Design review of a minibinder against 5-formyltetrahydrofolate cyclo-ligase

The starting design is a 68-residue, three-helix minibinder that lays its third helix across 5-formyltetrahydrofolate cyclo-ligase from Actinomycetes. All structures and binding effects here are inferred by computation, not observed in experiments.

Target sequence: MIAAYLPVGSEPGSVRMLDALLDRGIRILLPIARNDEAGVPMALRWGYYAREELVDAPFGLREPANPVAGSAAALAEAQLVLVPALAVDKRGNRLGRGAGFYDRSLGFAAQATPLVTPLFIGEIRDELPAGPHDVPVTHAITADGLVTLGAGTWQT

Starting binder: MNMNRREFLEYLRELAEKSDEERAKLTREGIEHVESVVDLDSDDLSREEQLEFNFYMTVLFADKVVNQ

Computed backbone of the complex, before any changes:
Amino acid sequence: MIAAYLPVGSEPGSVRMLDALLDRGIRILLPIARNDEAGVPMALRWGYYAREELVDAPFGLREPANPVAGSAAALAEAQLVLVPALAVDKRGNRLGRGAGFYDRSLGFAAQATPLVTPLFIGEIRDELPAGPHDVPVTHAITADGLVTLGAGTWQT
Amino acid sequence: MNMNRREFLEYLRELAEKSDEERAKLTREGIEHVESVVDLDSDDLSREEQLEFNFYMTVLFADKVVNQ
């Protein structure tokens, strides 16, 4: 089982990719994003992906039509997490769209779980701002290959 | 034994079409040795080719982690 995302704009990913993963017998969690009553992003909840069962969701997103009663803790069961970002740095810090859903969510993943950001060439930067509670991603995938992030000296 | 990124993209396409056992073996070898067999300094891929590369690499890596 993995956690994945549906792409926004031109970022990497597609429904075709999710369907190819289903064809390999891989169960897929997709994010369910909500703000609280004060307008603050909540940790992502998750629902299982099934073909042709996506619906429109807040924030210009799409989400599973039949969400499982999964808490944010469902991410602990994922063997790999695909994480969207506009860029990453060599330590695994992410430039996101600013909402903070993943920053509130990635701490639920198991410690050794690969956190992987698909990107275009040039989107791995030298340095990005990071908050003290942000969870760095562990890998990037670009046309240059699979890249391990986090300087490598401590995290393997 | 170096190949360019377009040649590696064709390799990934062919790998994705193989049986589960063949993919498991070849994906392990390819993923672990990509820097030794691919010229990674080329950035001549179009945006569409980069998306296709991301598609195959992501699917094959996820398959390795989950099914292997």

At the beginning of that helix, binder R47, Q50 and L51 gather around target F120. In the middle, binder F55, T58, V59 and F61 cover a largely hydrophobic surface that includes target M17, L21, L80, L82 and V116. Toward the end, binder D63 and N67 meet target R24. From the first helix, binder R5 forms a salt bridge with target D144. Each variant is built on and compared with the reference, meaning the best design so far, and mutations always refer to the binder.

Introducing M57->Q is predicted to leave binding intact, and the reference stays. The more polar glutamine keeps methionine's contact with target G145 but loses target I141. Binder S42 gains contacts with target I121 and D144, which may compensate.

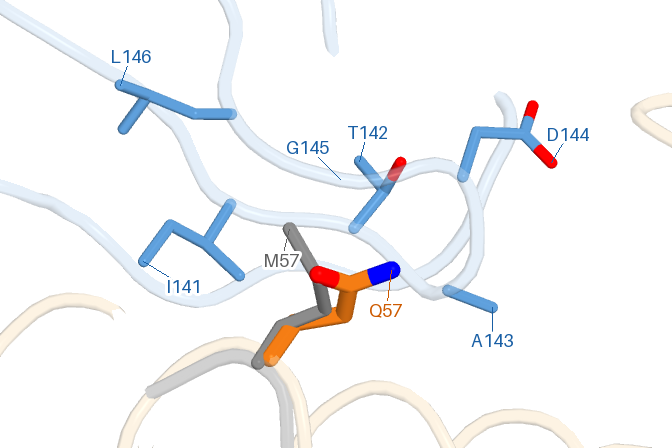
M57->Q beside target I141 through L146, with the old side chain gray, the new one orange and target residues blue. Throughout, dashed lines are the polar contacts of just the one model drawn; only those that persist from model to model count as bonds in the text.

If R5->H is introduced, binding is expected to weaken. Histidine touches target A143 and hydrogen bonds to its backbone, but the salt bridge to target D144 is gone. A shorter, mostly neutral side chain seems a poor partner for that carboxylate.

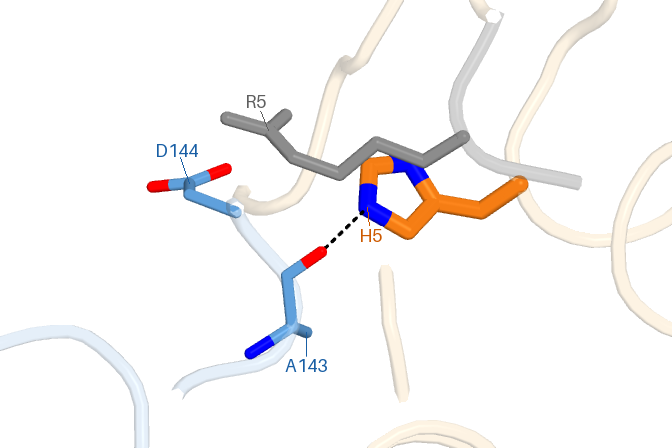
R5->H with target A143 and D144.

With S19->E and R23->K together, predicted binding goes up, and this variant becomes the reference. Neither new side chain contacts the target steadily, but binder position 23 no longer holds a positive charge near target R24, and the binder's first three residues settle along target L146 to T148. Relief of repulsion is plausible, although the two mutations cannot be credited separately.

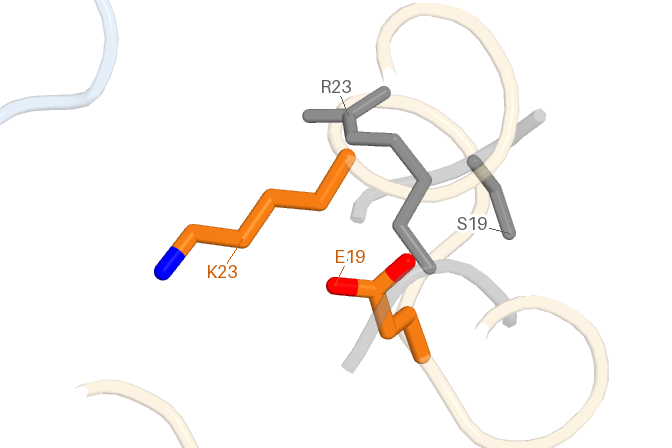
S19->E and R23->K, with the old binder laid onto the new pose and no target residue near enough to draw.

The computed effect of T58->I on binding is negative. In the middle of the third helix, isoleucine keeps target M17 and L82 and adds P118 and I141, while binder F8 loses target I141 and G145. The extra bulk may disturb its neighbors' fit, so a residue that touches more does not necessarily help.

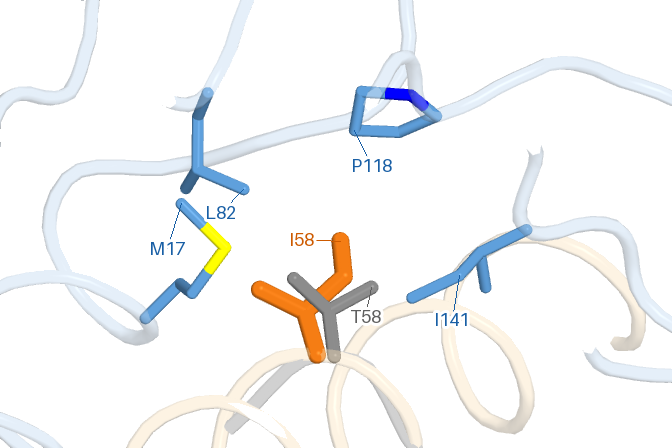
T58->I among target M17, L82, P118 and I141.

Introducing L45->R is predicted to lower binding. The loop leucine only grazes target A143, whereas arginine lies against target I121. Binder R5 loses its salt bridge to target D144, which probably costs more than the new contact returns.

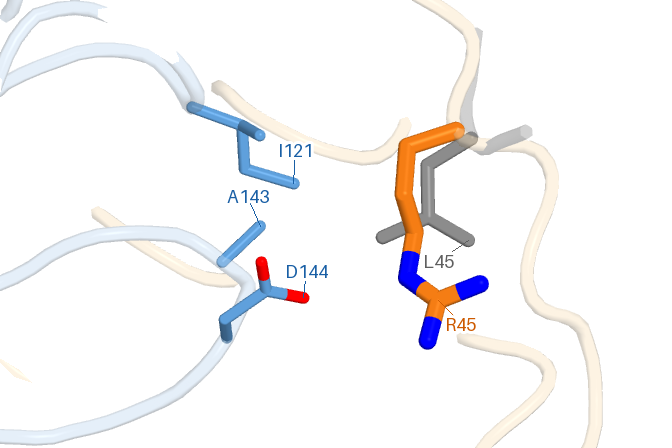
L45->R near target I121, A143 and D144.

If R5->I is introduced, modelled binding weakens sharply. A backbone hydrogen bond to target D144 survives, but the salt bridge and the contacts with target A143 disappear. Together with the histidine result, this suggests that the position needs arginine's reach and charge.

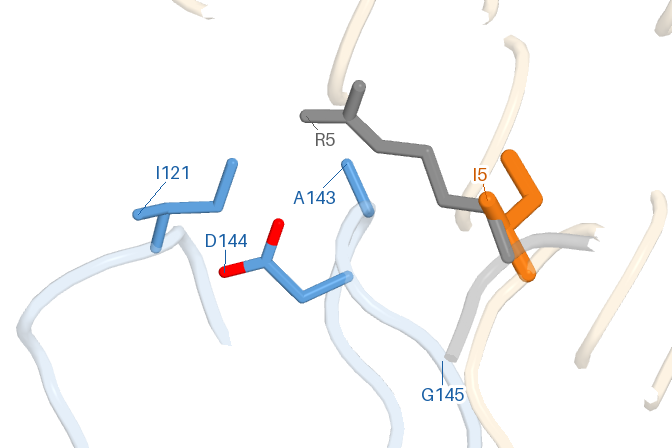
R5->I with target I121, A143, D144 and G145.

What happens with L60->F is that predicted binding rises greatly, making this the new reference. On the third helix, leucine hardly reaches target R24, while phenylalanine rests against it, and binder E19 gains a salt bridge to the same arginine. Aromatic rings pair well with arginine's flat, charged end, so the ring may hold it in place for the glutamate.

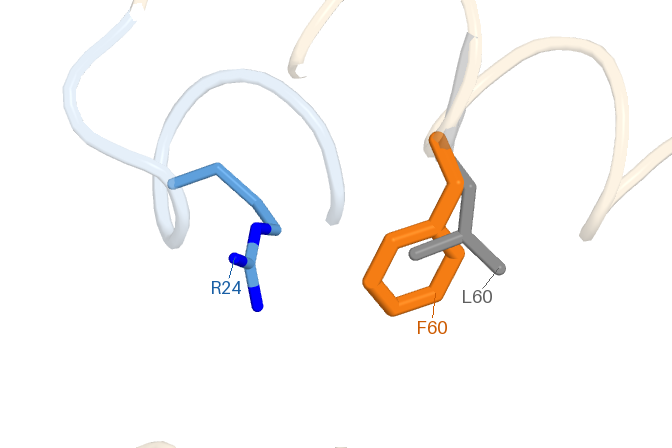
L60->F beside target R24.

The predicted effect of F61->I with N67->E is strongly negative. Isoleucine retains target I141 and L146 but gives up L80, V116 and H139, and glutamate loses asparagine's hydrogen bond to the backbone of target R24. An underfilled hydrophobic patch, a loosened helix end or both could be responsible.

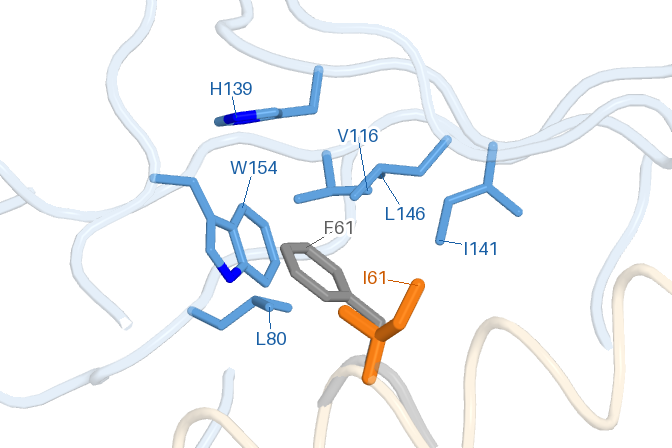
F61->I among target L80, V116, H139, I141, L146 and W154.

Introducing D20->G is expected to lower binding. This loop position has no lasting target contact in either form, so the contacts do not explain the result. Glycine may make the loop too flexible.

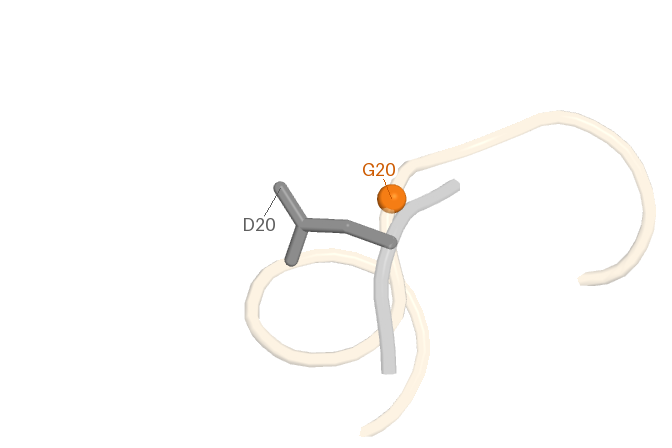
D20->G, with no target residue close enough to show.

If R47->K, F55->Y and V66->Q are introduced together, predicted binding falls steeply. Lysine still meets target F120, and tyrosine still covers target R16, M17 and A20. Glutamine adds hydrogen bonds to target M1 and Q79, yet binder N67 loses its bond to target R24 and binder F61 loses target H139. Added polarity on the helix's binding face may be costly, but no single mutation can be blamed.

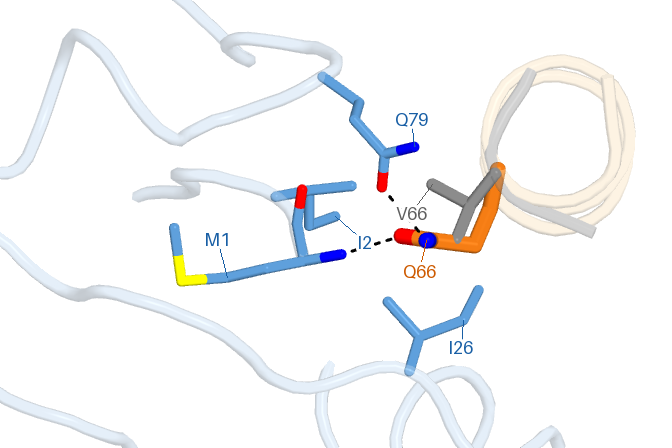
V66->Q with target M1, I2, I26 and Q79.

With N2->D and F60->M, computed binding goes down. Near the binder's N-terminus, aspartate still hydrogen bonds to target T148 and also touches V147, while methionine only brushes target R24. Losing the ring is a likely cause given the earlier L60->F result, though this pair does not isolate it.

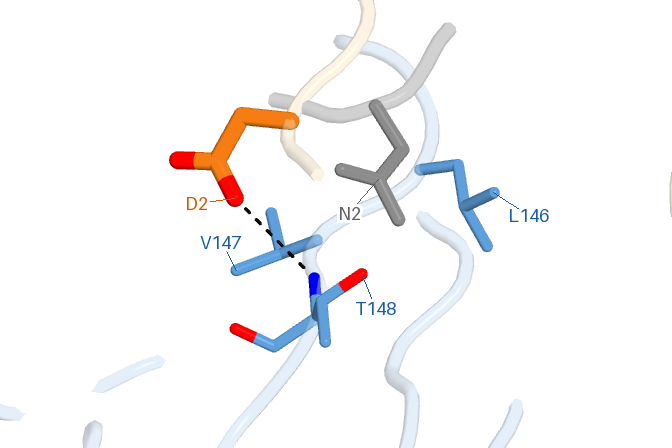
N2->D alongside target L146, V147 and T148.

The modelled effect of K64->L on binding is negative. Neither side chain at this third-helix position steadily engages the target, and the only contact change is a new hydrogen bond from binder T27 to target R24. The contacts leave the decline unexplained.

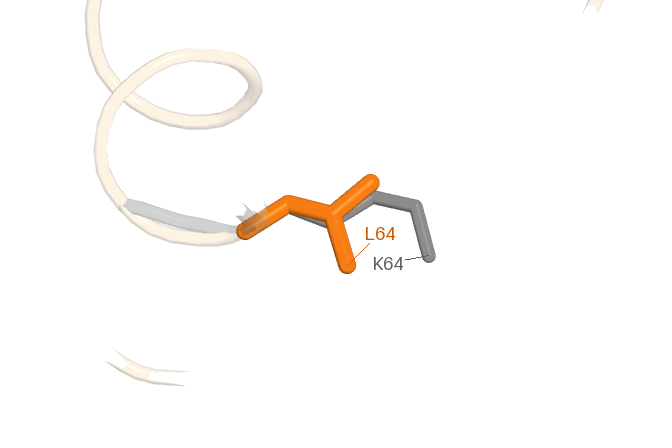
K64->L, with no target residue within drawing range.

Introducing N4->S, D63->E and V66->K is predicted to lower binding substantially. Binder position 4 stays marginal, glutamate preserves the salt bridge to target R24, and lysine keeps valine's contacts with target I26 and Q79. Farther away, binder N54 loses target P12 and binder M57 loses target G145. The longer charged side chains might shift the helix, but the cause is uncertain.

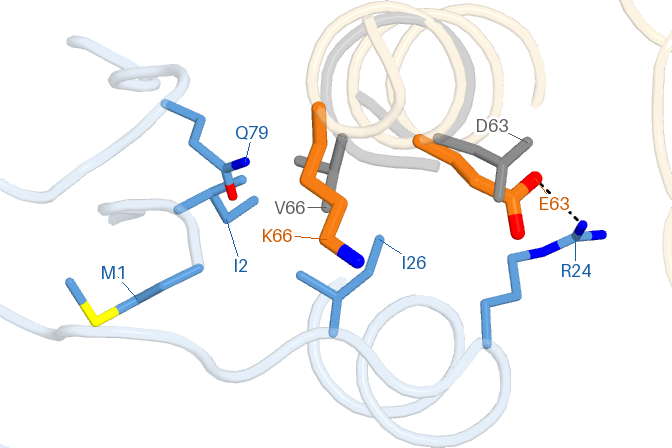
V66->K and D63->E with target M1, I2, R24, I26 and Q79.

If S36->K is introduced, binding is expected to stay about the same, and the reference is kept. This second-helix position makes no steady target contact before or after, which probably explains its tolerance.

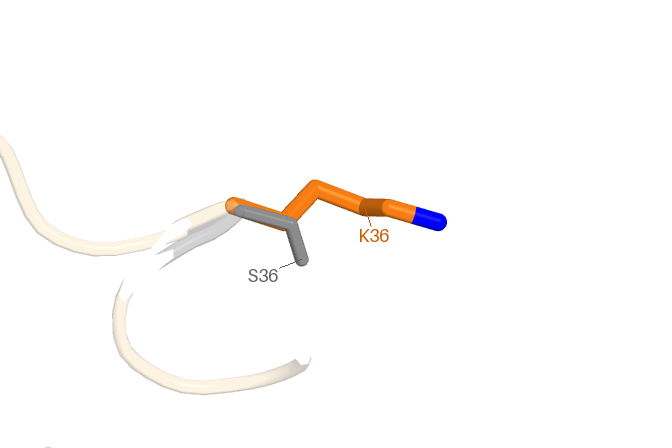
S36->K, with no target residue nearby to draw.

What happens with F55->W is that predicted binding drops. Tryptophan covers the same target residues as phenylalanine, R16, M17 and A20, while neighboring binder N54 loses target P12. The larger ring finds no new partner and may nudge the helix out of position.

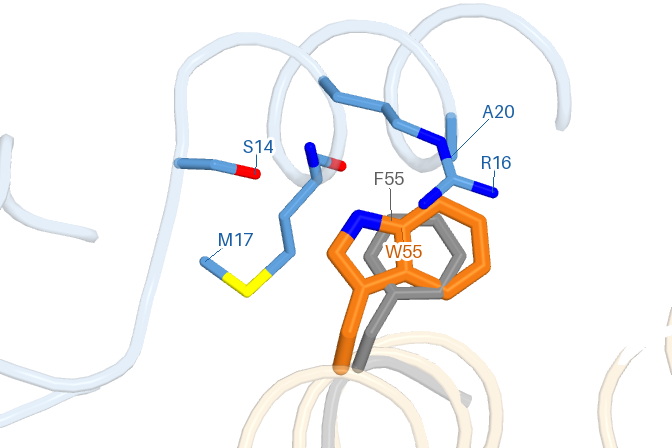
F55->W against target S14, R16, M17 and A20.

The computed effect of L15->I with D63->L is strongly negative. Binder position 15 loses a faint contact with target R24. Leucine at 63 reaches target L21 and I26 but cannot keep the salt bridge to R24, and binder N67 loses its hydrogen bond there too. These polar losses probably outweigh the hydrophobic gain, although neither mutation is tested alone.

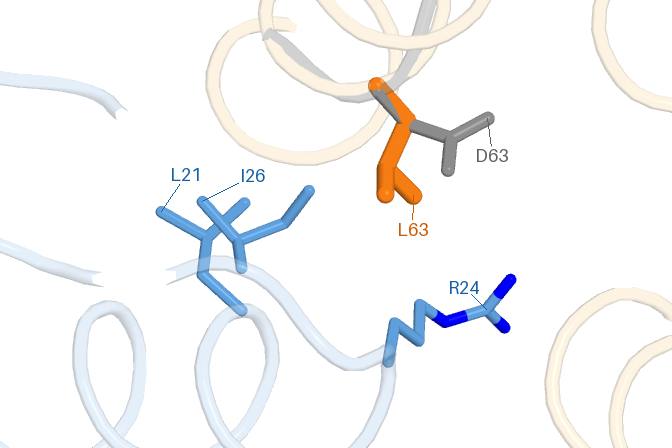
D63->L with target L21, R24 and I26.

Introducing E19->D, L51->Y and F60->A is predicted to lower binding. The shorter aspartate loses the salt bridge to target R24, and alanine scarcely reaches that residue. Tyrosine keeps target F120 but loses P12. Each mutation removes a contact, so any of them may contribute.

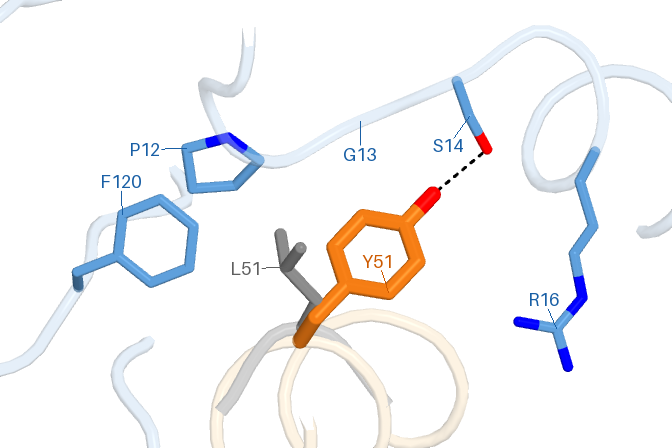
L51->Y near target P12, G13, S14, R16 and F120.

If R47->E, F60->M and F61->L are introduced, modelled binding weakens greatly. Glutamate remains against target F120, but methionine largely releases target R24, and binder E19 loses its salt bridge there. Leucine at 61 leaves the patch around target L80, V116 and L146 and touches target W154 instead. This fits a need for both rings, though the charge reversal at 47 may also matter.

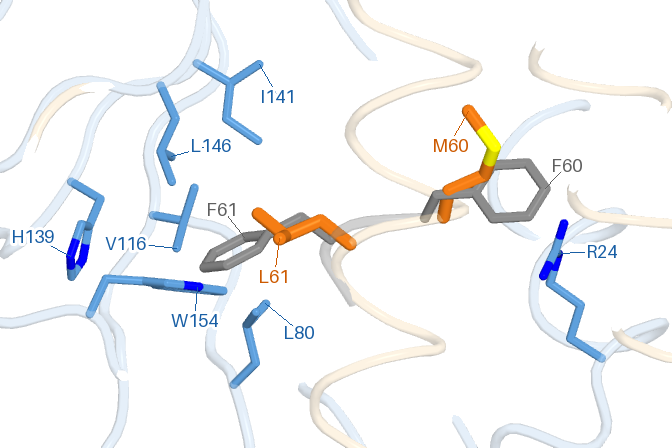
F61->L and F60->M with target R24, L80, V116, H139, I141, L146 and W154.

With A16->L, T27->V and L45->V, predicted binding goes up, and all three enter the reference. As before, binder position 16 has no steady target contact, 27 skims target R24, and 45 skims target I121 and A143. The gains lie elsewhere, as binder S42 engages target I121 and D144 and binder F53 meets target T142, while binder F61 loses target I141. The mutations may adjust the binder's own packing, but their separate roles are unresolved.

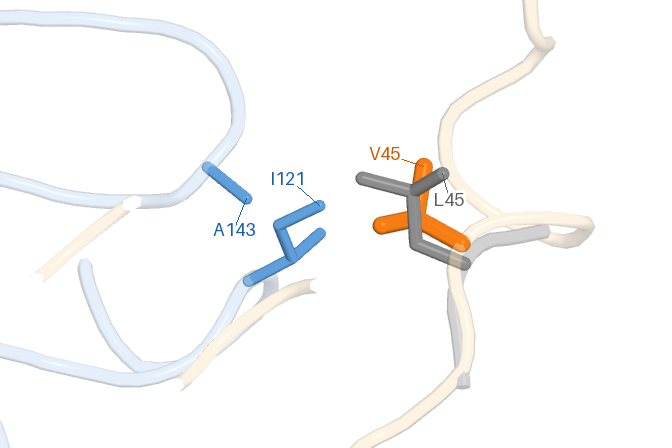
L45->V beside target I121 and A143.

This last variant is the best overall, carrying A16->L, S19->E, R23->K, T27->V, L45->V and L60->F. It is predicted to bind far better than the starting design, and its interface is modelled with confidence.

Final binder: MNMNRREFLEYLRELLEKEDEEKAKLVREGIEHVESVVDLDSDDVSREEQLEFNFYMTVFFADKVVNQ

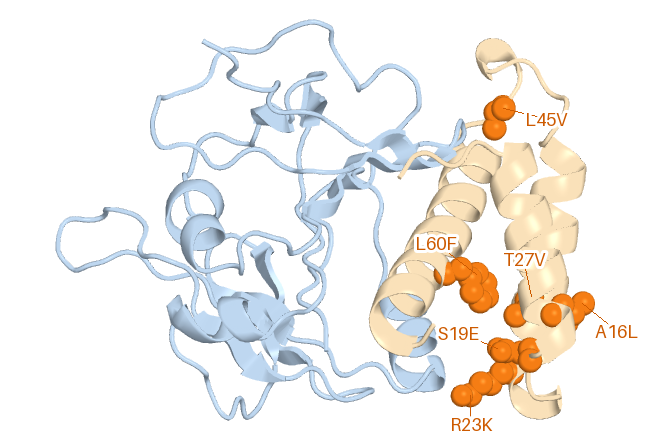
The whole final complex, with the target pale blue, the binder pale orange and side chains that differ from the start as orange spheres.

The predictions favor a binder that surrounds target R24 with an aromatic ring at 60, acidic side chains at E19 and D63, and a hydrogen bond from N67 to the arginine's backbone, while keeping positive charge away. Of these, binder F60 has the clearest support, since it is introduced alone. Across the site, target D144 is best served by arginine at binder position 5. The final model also places the binder's N-terminus along target L146 to T148, and uses the amides of binder Q50 and N54 to hydrogen bond to the target backbone.

Along the third helix, the predictions favor a close fit over added bulk: phenylalanine rather than tryptophan at binder 55, and threonine rather than isoleucine at 58. With less certainty, because the evidence comes from combined mutations, they favor phenylalanine at 61 for target L80, V116 and L146, and valine at 66 for target I26. They argue against trading salt bridges for hydrophobic contact, removing the rings at binder 60 and 61, and placing arginine at 45, glycine at 20 or leucine at 64.